Scientist: The target is a DinB-like domain-containing protein, with this sequence: MTKEIEHLLQAFEEWALFVKTMIHLQERIWNSSLEEGKWTMKSIVSHVMLWDRYFYKEAIEKITLKQPVTLKHMNFEEFNRKAIEFGNRTETSEIVNKAITYRHKIMNDIRGLSEEQLHQTYLDAEGNVFYIPQYLKDFIWHDQHHMEPLKTYLESLEA

The starting minibinder is: NDEDAAEAARELLKFLEDPDGDSDELYRAYQRALKVALDEGDEELYEALEIVRGEVLARMFGV

Predicted structure:
């Protein structure tokens, strides 16, 4: 495994480490919104977890099993709505556990792949490209996009 | 080659310029352009993709 991929995996883990720091927060904070009319903290974590579950099941696990990836066209507005609904009906401890578990499943599977598998372009049934190094970069970006406002919000509660 | 990179860039711009467009198609056009840049060692295309990456991902993830 190249040093580039190892550095990406280290950055990719930061989300799980951040979620672990929030385990002991009061439920009222988990159910609070970063800003009026915006998502709750719980919905944000549910959203990232459900993306991890999707890519784990439809891409990373398939690659590990040497099966074709099964990624499909996605309506992102509906995905986000389902993530909010899942967060609302699910215990915080379950969401946190799944968020950490799926993130680590992805990382562990990627660490077990050959150099060929790590750098191969995969095609889904619609001919769309999946490429592990870019997937990691994109989800590190996505993590940071959510982590920074969450950190700012949590700091404002301490004041 | 230069023609492949130019075609990939034009396809991506088509989706970027359509604010009501399908976000999944935008992301896939971005991925295709990135693959072209990597395969051909096209540093100019790669740098252009880094400039627009934040907007592409924001539209993809609905943020």
């Amino acid at each position: 495994m190249t040093k580039e991929i190892e550095h990406l995996l280290q950055a990719f883990e930061e989300w799980a480490l951040f979620v672990k720091t929030m385990i002991h927060l009061q439920e009222r904070i988990w159910n609070s919104s970063l800003e009026e009319g915006k998502w709750t903290m719980k919905s944000i974590v549910s959203h990232v977890m459900l993306w991890d579950r999707y890519f784990y099941k439809e891409a990373i696990e398939k690659i590990t099993l040497k099966q074709p990836v099964t990624l499909k066209h996605m309506n992102f507005e509906e995905f986000n709505r389902k993530a909010i609904e899942f967060g609302n009906r699910t215990e915080t401890s379950e969401i946190v556990n799944k968020a950490i578990t799926y993130r680590h499943k992805i990382m562990n599977d990627i660490r077990g792949l050959s150099e060929e598998q790590l750098h191969q372009t995969y095609l889904d049934a619609e001919g769309n490209v999946f490429y592990i190094p870019q997937y990691l970069k994109d989800f590190i970006w996505h993590d940071q996009h959510h982590m920074e406002p969450l950190k700012t919000y949590l700091e404002s509660l301490e004041a | 080659n230069d023609e492949d990179a130019a075609e990939a860039a034009r396809e991506l711009l088509k989706f970027l310029e359509d604010p009501d467009g399908d976000s999944d198609e935008l992301y896939r056009a971005y991925q295709r352009a990135l693959k072209v840049a990597l395969d051909e060692g096209d540093e100019e295309l790669y740098e252009a993709l880094e400039i627009v990456r934040g907007e592409v991902l924001a539209r993809m993830f609905g943020v």

Where does it sit?

Colleague: Its second and third helices lie across a site that includes the target's helical residues W51, F76, D138, W141 and H142, strand residue V129 and loop residue H73. All structures and binding outcomes here are computed, not measured. Each candidate mutates the parent, the best binder so far.

Scientist: Binder R28 pairs with target D124 and E126 and touches K72 and N128, while binder L38 rests on target Y131. How would binding shift with R28→K and L38→A?

Colleague: It would probably not shift, and the parent stays. Lysine keeps the E126 salt bridge and N128 contact, while alanine loses Y131, suggesting that contact is dispensable here.

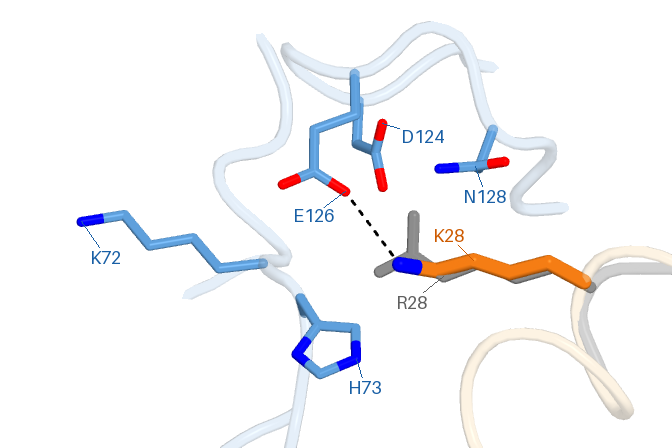
R28→K near target D124, E126 and N128, with the old side chain gray, the new one orange and target residues blue. Here and below, any dashes link polar atoms that lie close in one sampled model; a bond that most other predictions lack is treated as absent in the text.

Scientist: Binder K35 lies against target T121. True or false: K35→Y would cost some binding.

Colleague: True, binding is predicted to drop. The candidate has no reliable pose, so the cause is unclear.

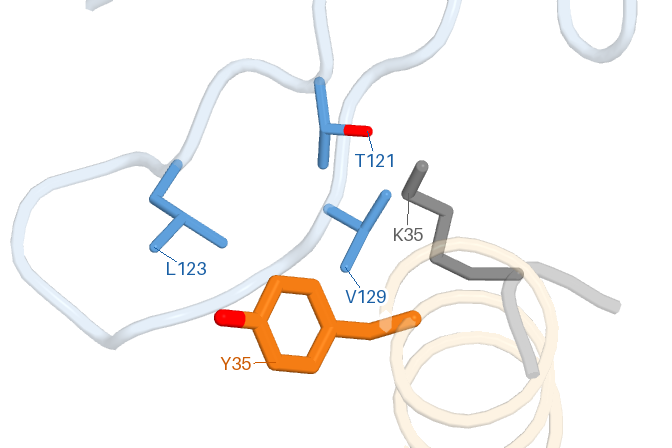
K35→Y near target T121, L123 and V129.

Scientist: Binder L34 touches target Q134. Following L34→F, how does the candidate compare with the parent?

Colleague: It is predicted to bind far better and becomes the parent. The ring still touches Q134, but new hydrogen bonds appear elsewhere: binder D24 and R28 to the backbone of target M74 and E126, and binder Y30 to target D138. The gain may come from how the whole helix settles.

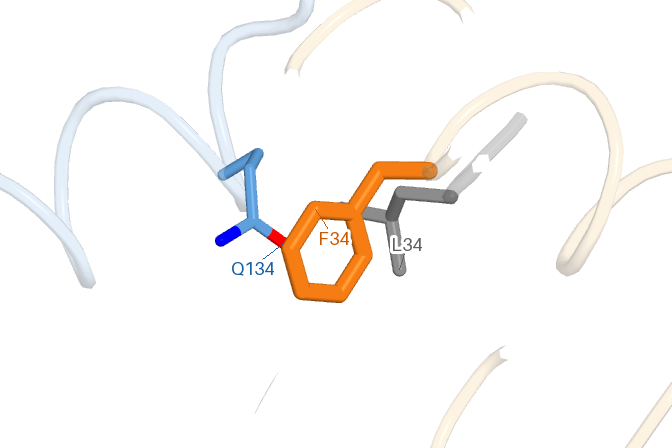
L34→F beside target Q134.

Scientist: Binder F61 nestles among target H47, W51, F139 and H142, its backbone hydrogen-bonded to N80. What would F61→Y do?

Colleague: Binding would likely weaken sharply. Tyrosine reaches target F76 but loses H47 and N80. This aromatic pocket may have no good place for an added hydroxyl.

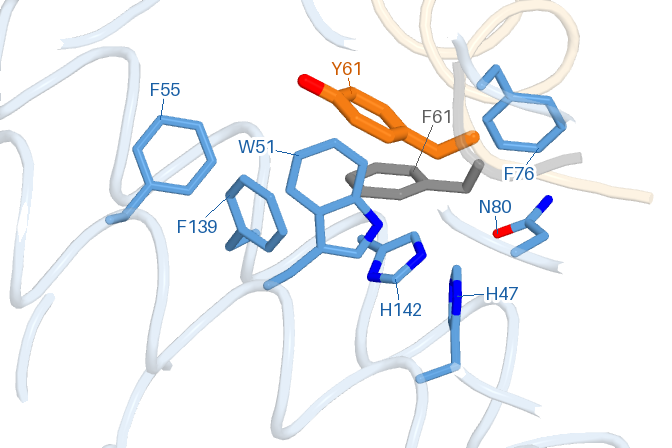
F61→Y among target H47, W51, F139 and H142.

Scientist: Binder Y27 leans on target F76, and F61 fills that pocket. Is it true that Y27→F with F61→L would cost binding?

Colleague: Yes, the predicted loss is large. F27 keeps F76, but L61 retains only H142. Leucine probably underfills the pocket, though the two mutations cannot be separated.

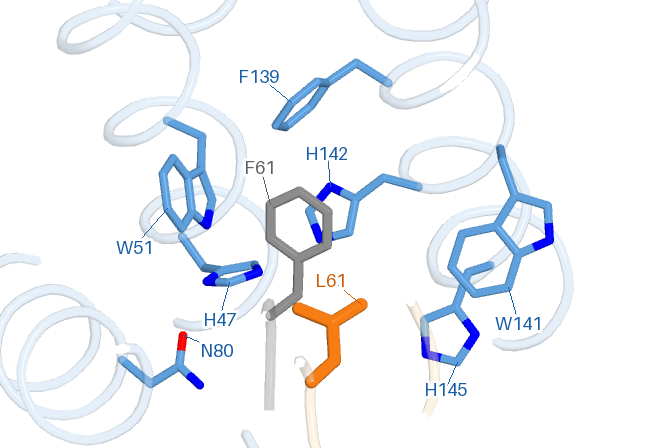
F61→L near target H47, W51, F139 and H142.

Scientist: D22, in a binder loop, hydrogen-bonds to target H73. How does D22→E compare with the parent?

Colleague: Far worse, by prediction. Glutamate finds no lasting partner, and binder D24 loses target M74 and F76. The longer side chain may unsettle this end of the interface.

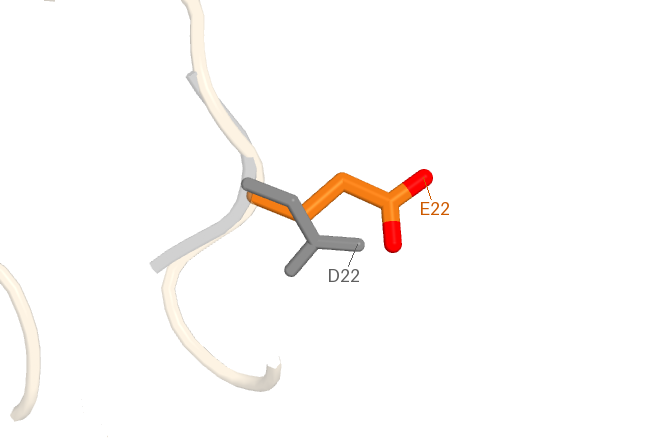
D22→E, with the old binder laid onto the new pose and no target residue close enough to draw.

Scientist: Binder Q31 rests on target V129. How would binding shift with Q31→K?

Colleague: It would probably fall steeply. Lysine hydrogen-bonds to V129's backbone, but the binder's bonds to target H73, M74 and E126 thin out. One new bond apparently cannot offset those losses.

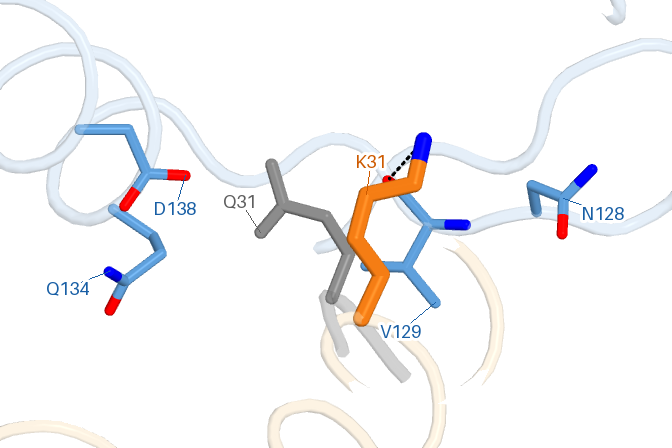
Q31→K near target N128, V129 and Q134.

Scientist: Binder M60 contacts target W51, F55, F76 and N80, next to F61 in its pocket. True or false: Q31→K, M60→I and F61→Y together would cost binding.

Colleague: True, modelled binding is lower. K31 bonds to V129's backbone and Y61 loses H47, while I60 keeps only F76. Branched isoleucine may lack methionine's reach. Still, the drop is smaller than with either Q31→K or F61→Y alone, which the contacts don't explain.

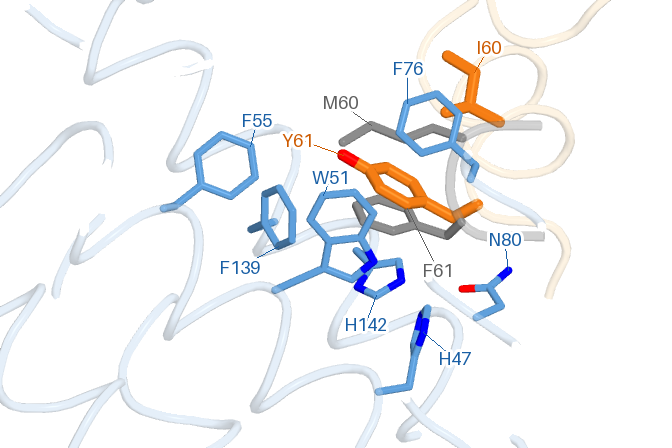
F61→Y and M60→I near target W51, F55, F76 and H142.

Scientist: Binder K35 still touches target T121. After K35→R, how does the candidate compare?

Colleague: It is expected to bind much worse. Arginine reaches target V129 and the backbone of G127, while binder D22 and D24 lose contacts around target H73 to F76. A bulkier group here may displace the helix.

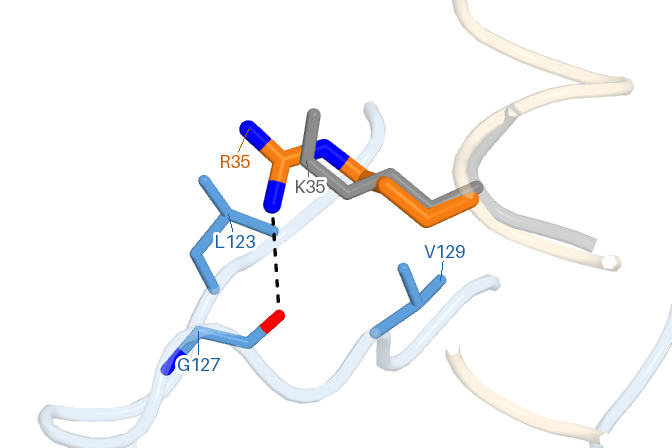
K35→R near target L123, G127 and V129, with the old binder laid onto the new pose.

Scientist: Binder R28 hydrogen-bonds to target N128 and the E126 backbone, with K35 on T121. What would R28→Y plus K35→Y do?

Colleague: Binding would likely weaken greatly. Y28 contacts target H73, M74 and N128, and Y35 contacts T121, L123 and V129. But binder D22 and D24 lose their H73 hydrogen bonds, so the rings may fit only at their neighbors' expense.

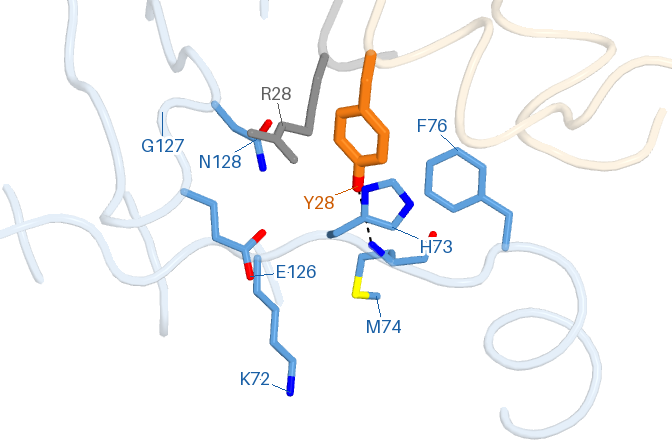
R28→Y near target H73, M74, E126 and N128.

Scientist: Binder D24 contacts target H73, M74 and F76, R53 pairs with target D138 and touches W141, and F61 occupies the pocket. Would D24→E, R53→Y and F61→A cost binding?

Colleague: Yes, heavily in the prediction, with no trustworthy pose. Removing a salt bridge's positive charge and the pocket's ring could both hurt, but neither is isolated.

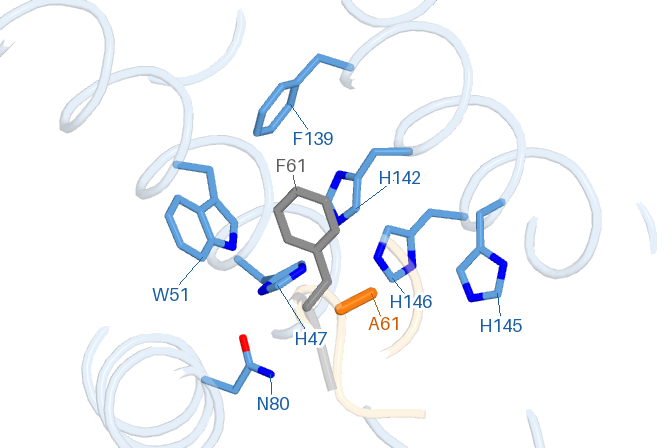
F61→A near target H47, W51, F139 and H142.

Scientist: Take binder F61 again, among the target's aromatic rings. How does F61→T compare with the parent?

Colleague: It is predicted to bind worse. Threonine instead touches target H145 and H146, hydrogen-bonding to H145. A small polar side chain seems a poor replacement for the buried ring.

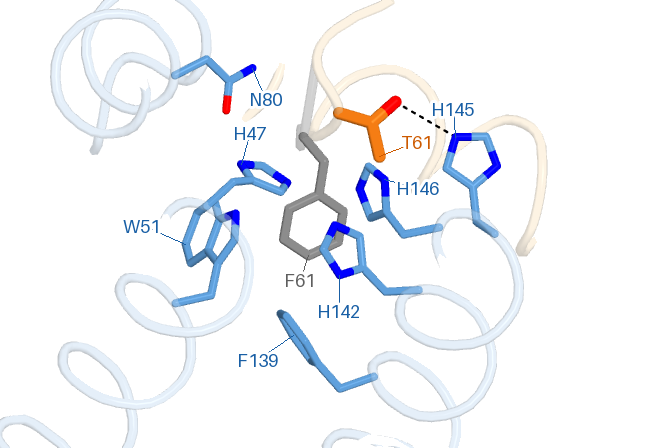
F61→T near target W51, H142, H145 and H146.

Scientist: With binder D24 bonded to target H73 and M74, F34 on target Q134 and F61 in the pocket, how would D24→A, F34→L and F61→Y shift binding?

Colleague: It would probably weaken a great deal. A24 only grazes H73 and F76, L34 keeps Q134, and Y61 loses H47. F61→Y alone gives a large predicted loss, so this says little about the other two.

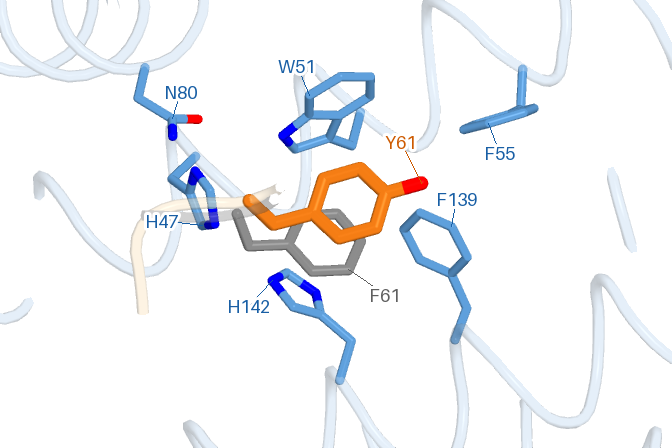
F61→Y near target H47, W51, N80 and F139.

Scientist: Binder L57 lies against target D138 and W141, and D24 has those same hydrogen bonds. True or false: D24→A with L57→M would cost binding.

Colleague: False, predicted binding rises greatly, and this becomes the parent. A24 sits against target H73 and F76 without hydrogen bonds, M57 keeps D138 and W141, and binder V63 gains W141. Flexible methionine may fit better, or alanine may avoid burying a charge; the credit cannot be divided.

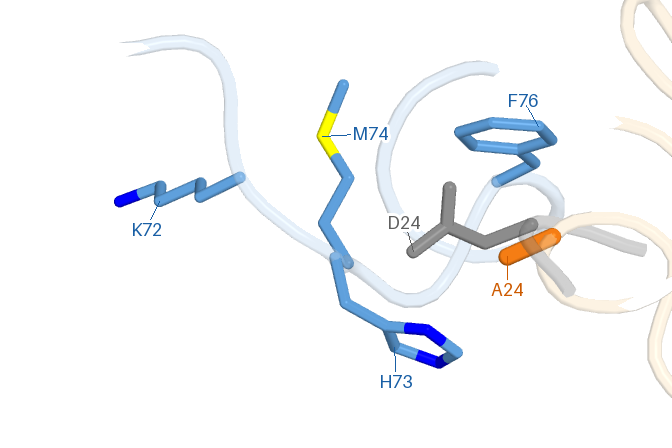
D24→A near target H73, M74 and F76.

Scientist: Binder F61 keeps its pocket contacts in this parent. How does F61→Y compare now?

Colleague: Its modelled binding is far worse. Tyrosine loses target H47 and N80, and binder M60 loses target F55, suggesting that the hydroxyl disturbs neighboring packing too.

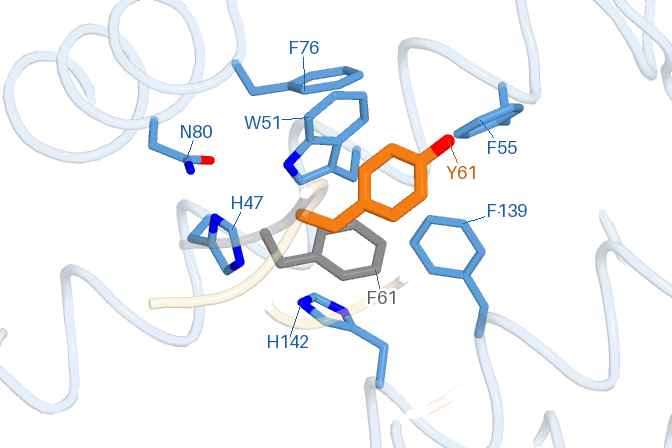
F61→Y near target H47, F55, N80 and H142.

Scientist: Binder A33 has no regular target contact, F34 touches target Q134, and Y46 hydrogen-bonds to target K137. What would A33→V, F34→L and Y46→M do?

Colleague: Binding would probably strengthen, so all three carry forward. L34 now contacts target V129 and Y131 as well as Q134, V33 stays off the target, and M46 just brushes Q134. Since phenylalanine was favored earlier, the best fit at 34 may depend on its surroundings, though no mutation is isolated here.

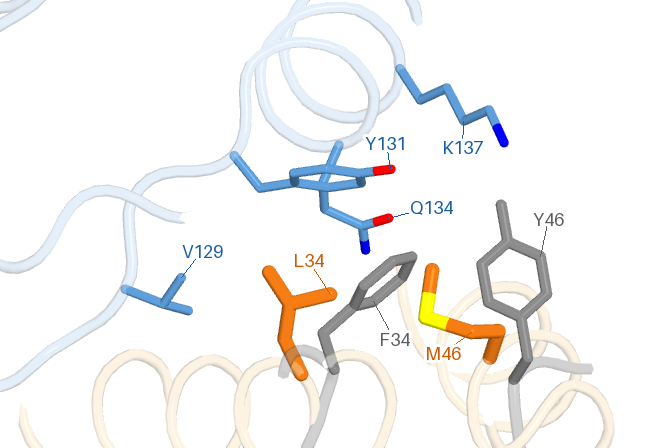
F34→L and Y46→M near target V129, Y131, Q134 and K137.

Scientist: Binder F61 still contacts target H47, W51, N80, F139 and H142. Is it true that F61→Y would cost this parent binding?

Colleague: True, with a large predicted loss. H47 and N80 drop away, and binder M60 loses target W51 and F55, again pointing to a poorly accommodated hydroxyl.

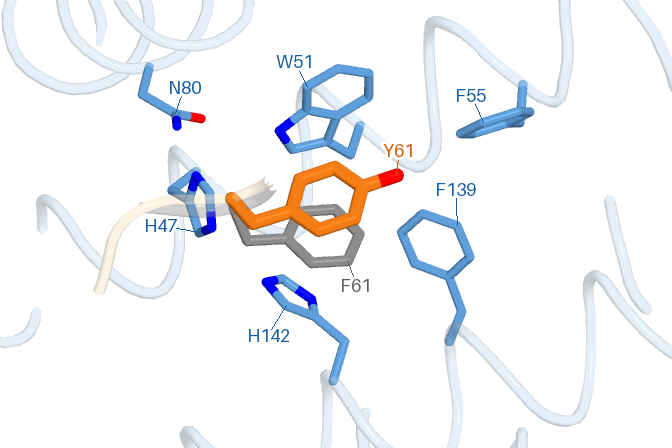
F61→Y near target H47, W51, F55 and N80.

Scientist: Binder V56 makes no consistent target contact. Following V56→A, how does the candidate compare?

Colleague: It is predicted to bind far worse. Alanine makes none either, but binder M60 loses target F55 and binder V63 loses target W141. Valine may brace the helix that positions them.

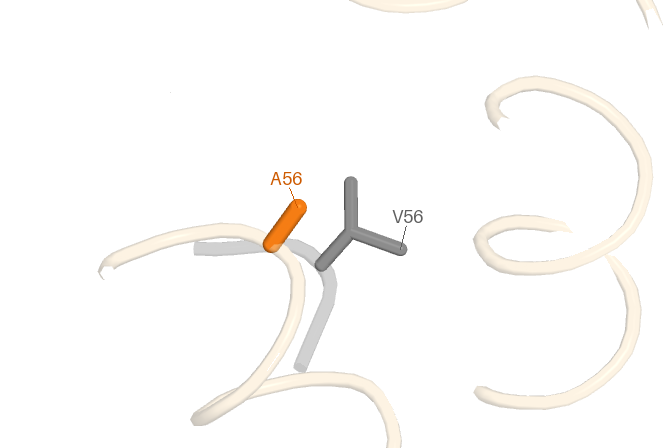
V56→A, with no target residue close enough to draw.

Scientist: Which design is best overall?

Colleague: The current parent, carrying D24→A, A33→V, Y46→M and L57→M, with 34 back to leucine. It has a confidently modelled interface and is predicted to bind far better than the start: NDEDAAEAARELLKFLEDPDGDSAELYRAYQRVLKVALDEGDEELMEALEIVRGEVMARMFGV

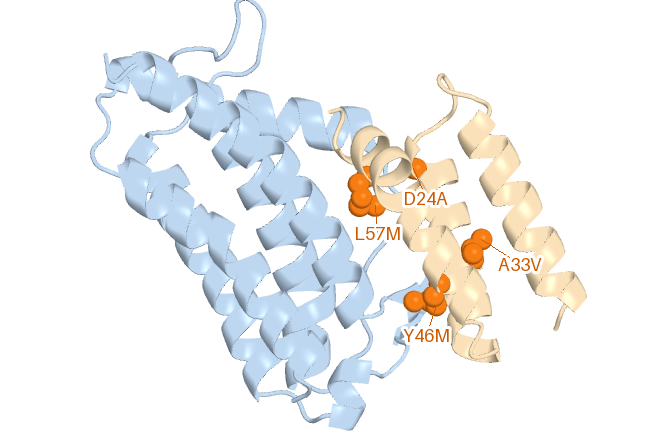
The final complex, with the target pale blue, the binder pale orange and side chains that differ from the start as orange spheres.

Scientist: So what does this target want from a binder?

Colleague: The predictions favor a hydrophobic core: binder F61 among target H47, W51, F139 and H142, M60 against target W51, F55 and F76, and M57 and V63 on target W141, with V56 kept as likely support. Around it, binder R53 and E50 offer opposite charges to target D138 and K137, and binder Y30 hydrogen-bonds to target Q134 and D138.

Along the second helix, they favor Q31 bonded to the target's V129 backbone, a hydrophobic side chain at 34 and lysine at 35, while alanine suffices at 24 alongside M57. They disfavor tyrosine or smaller side chains at 61, alanine at 56, glutamate at 22, lysine at 31, and arginine or tyrosine at 35.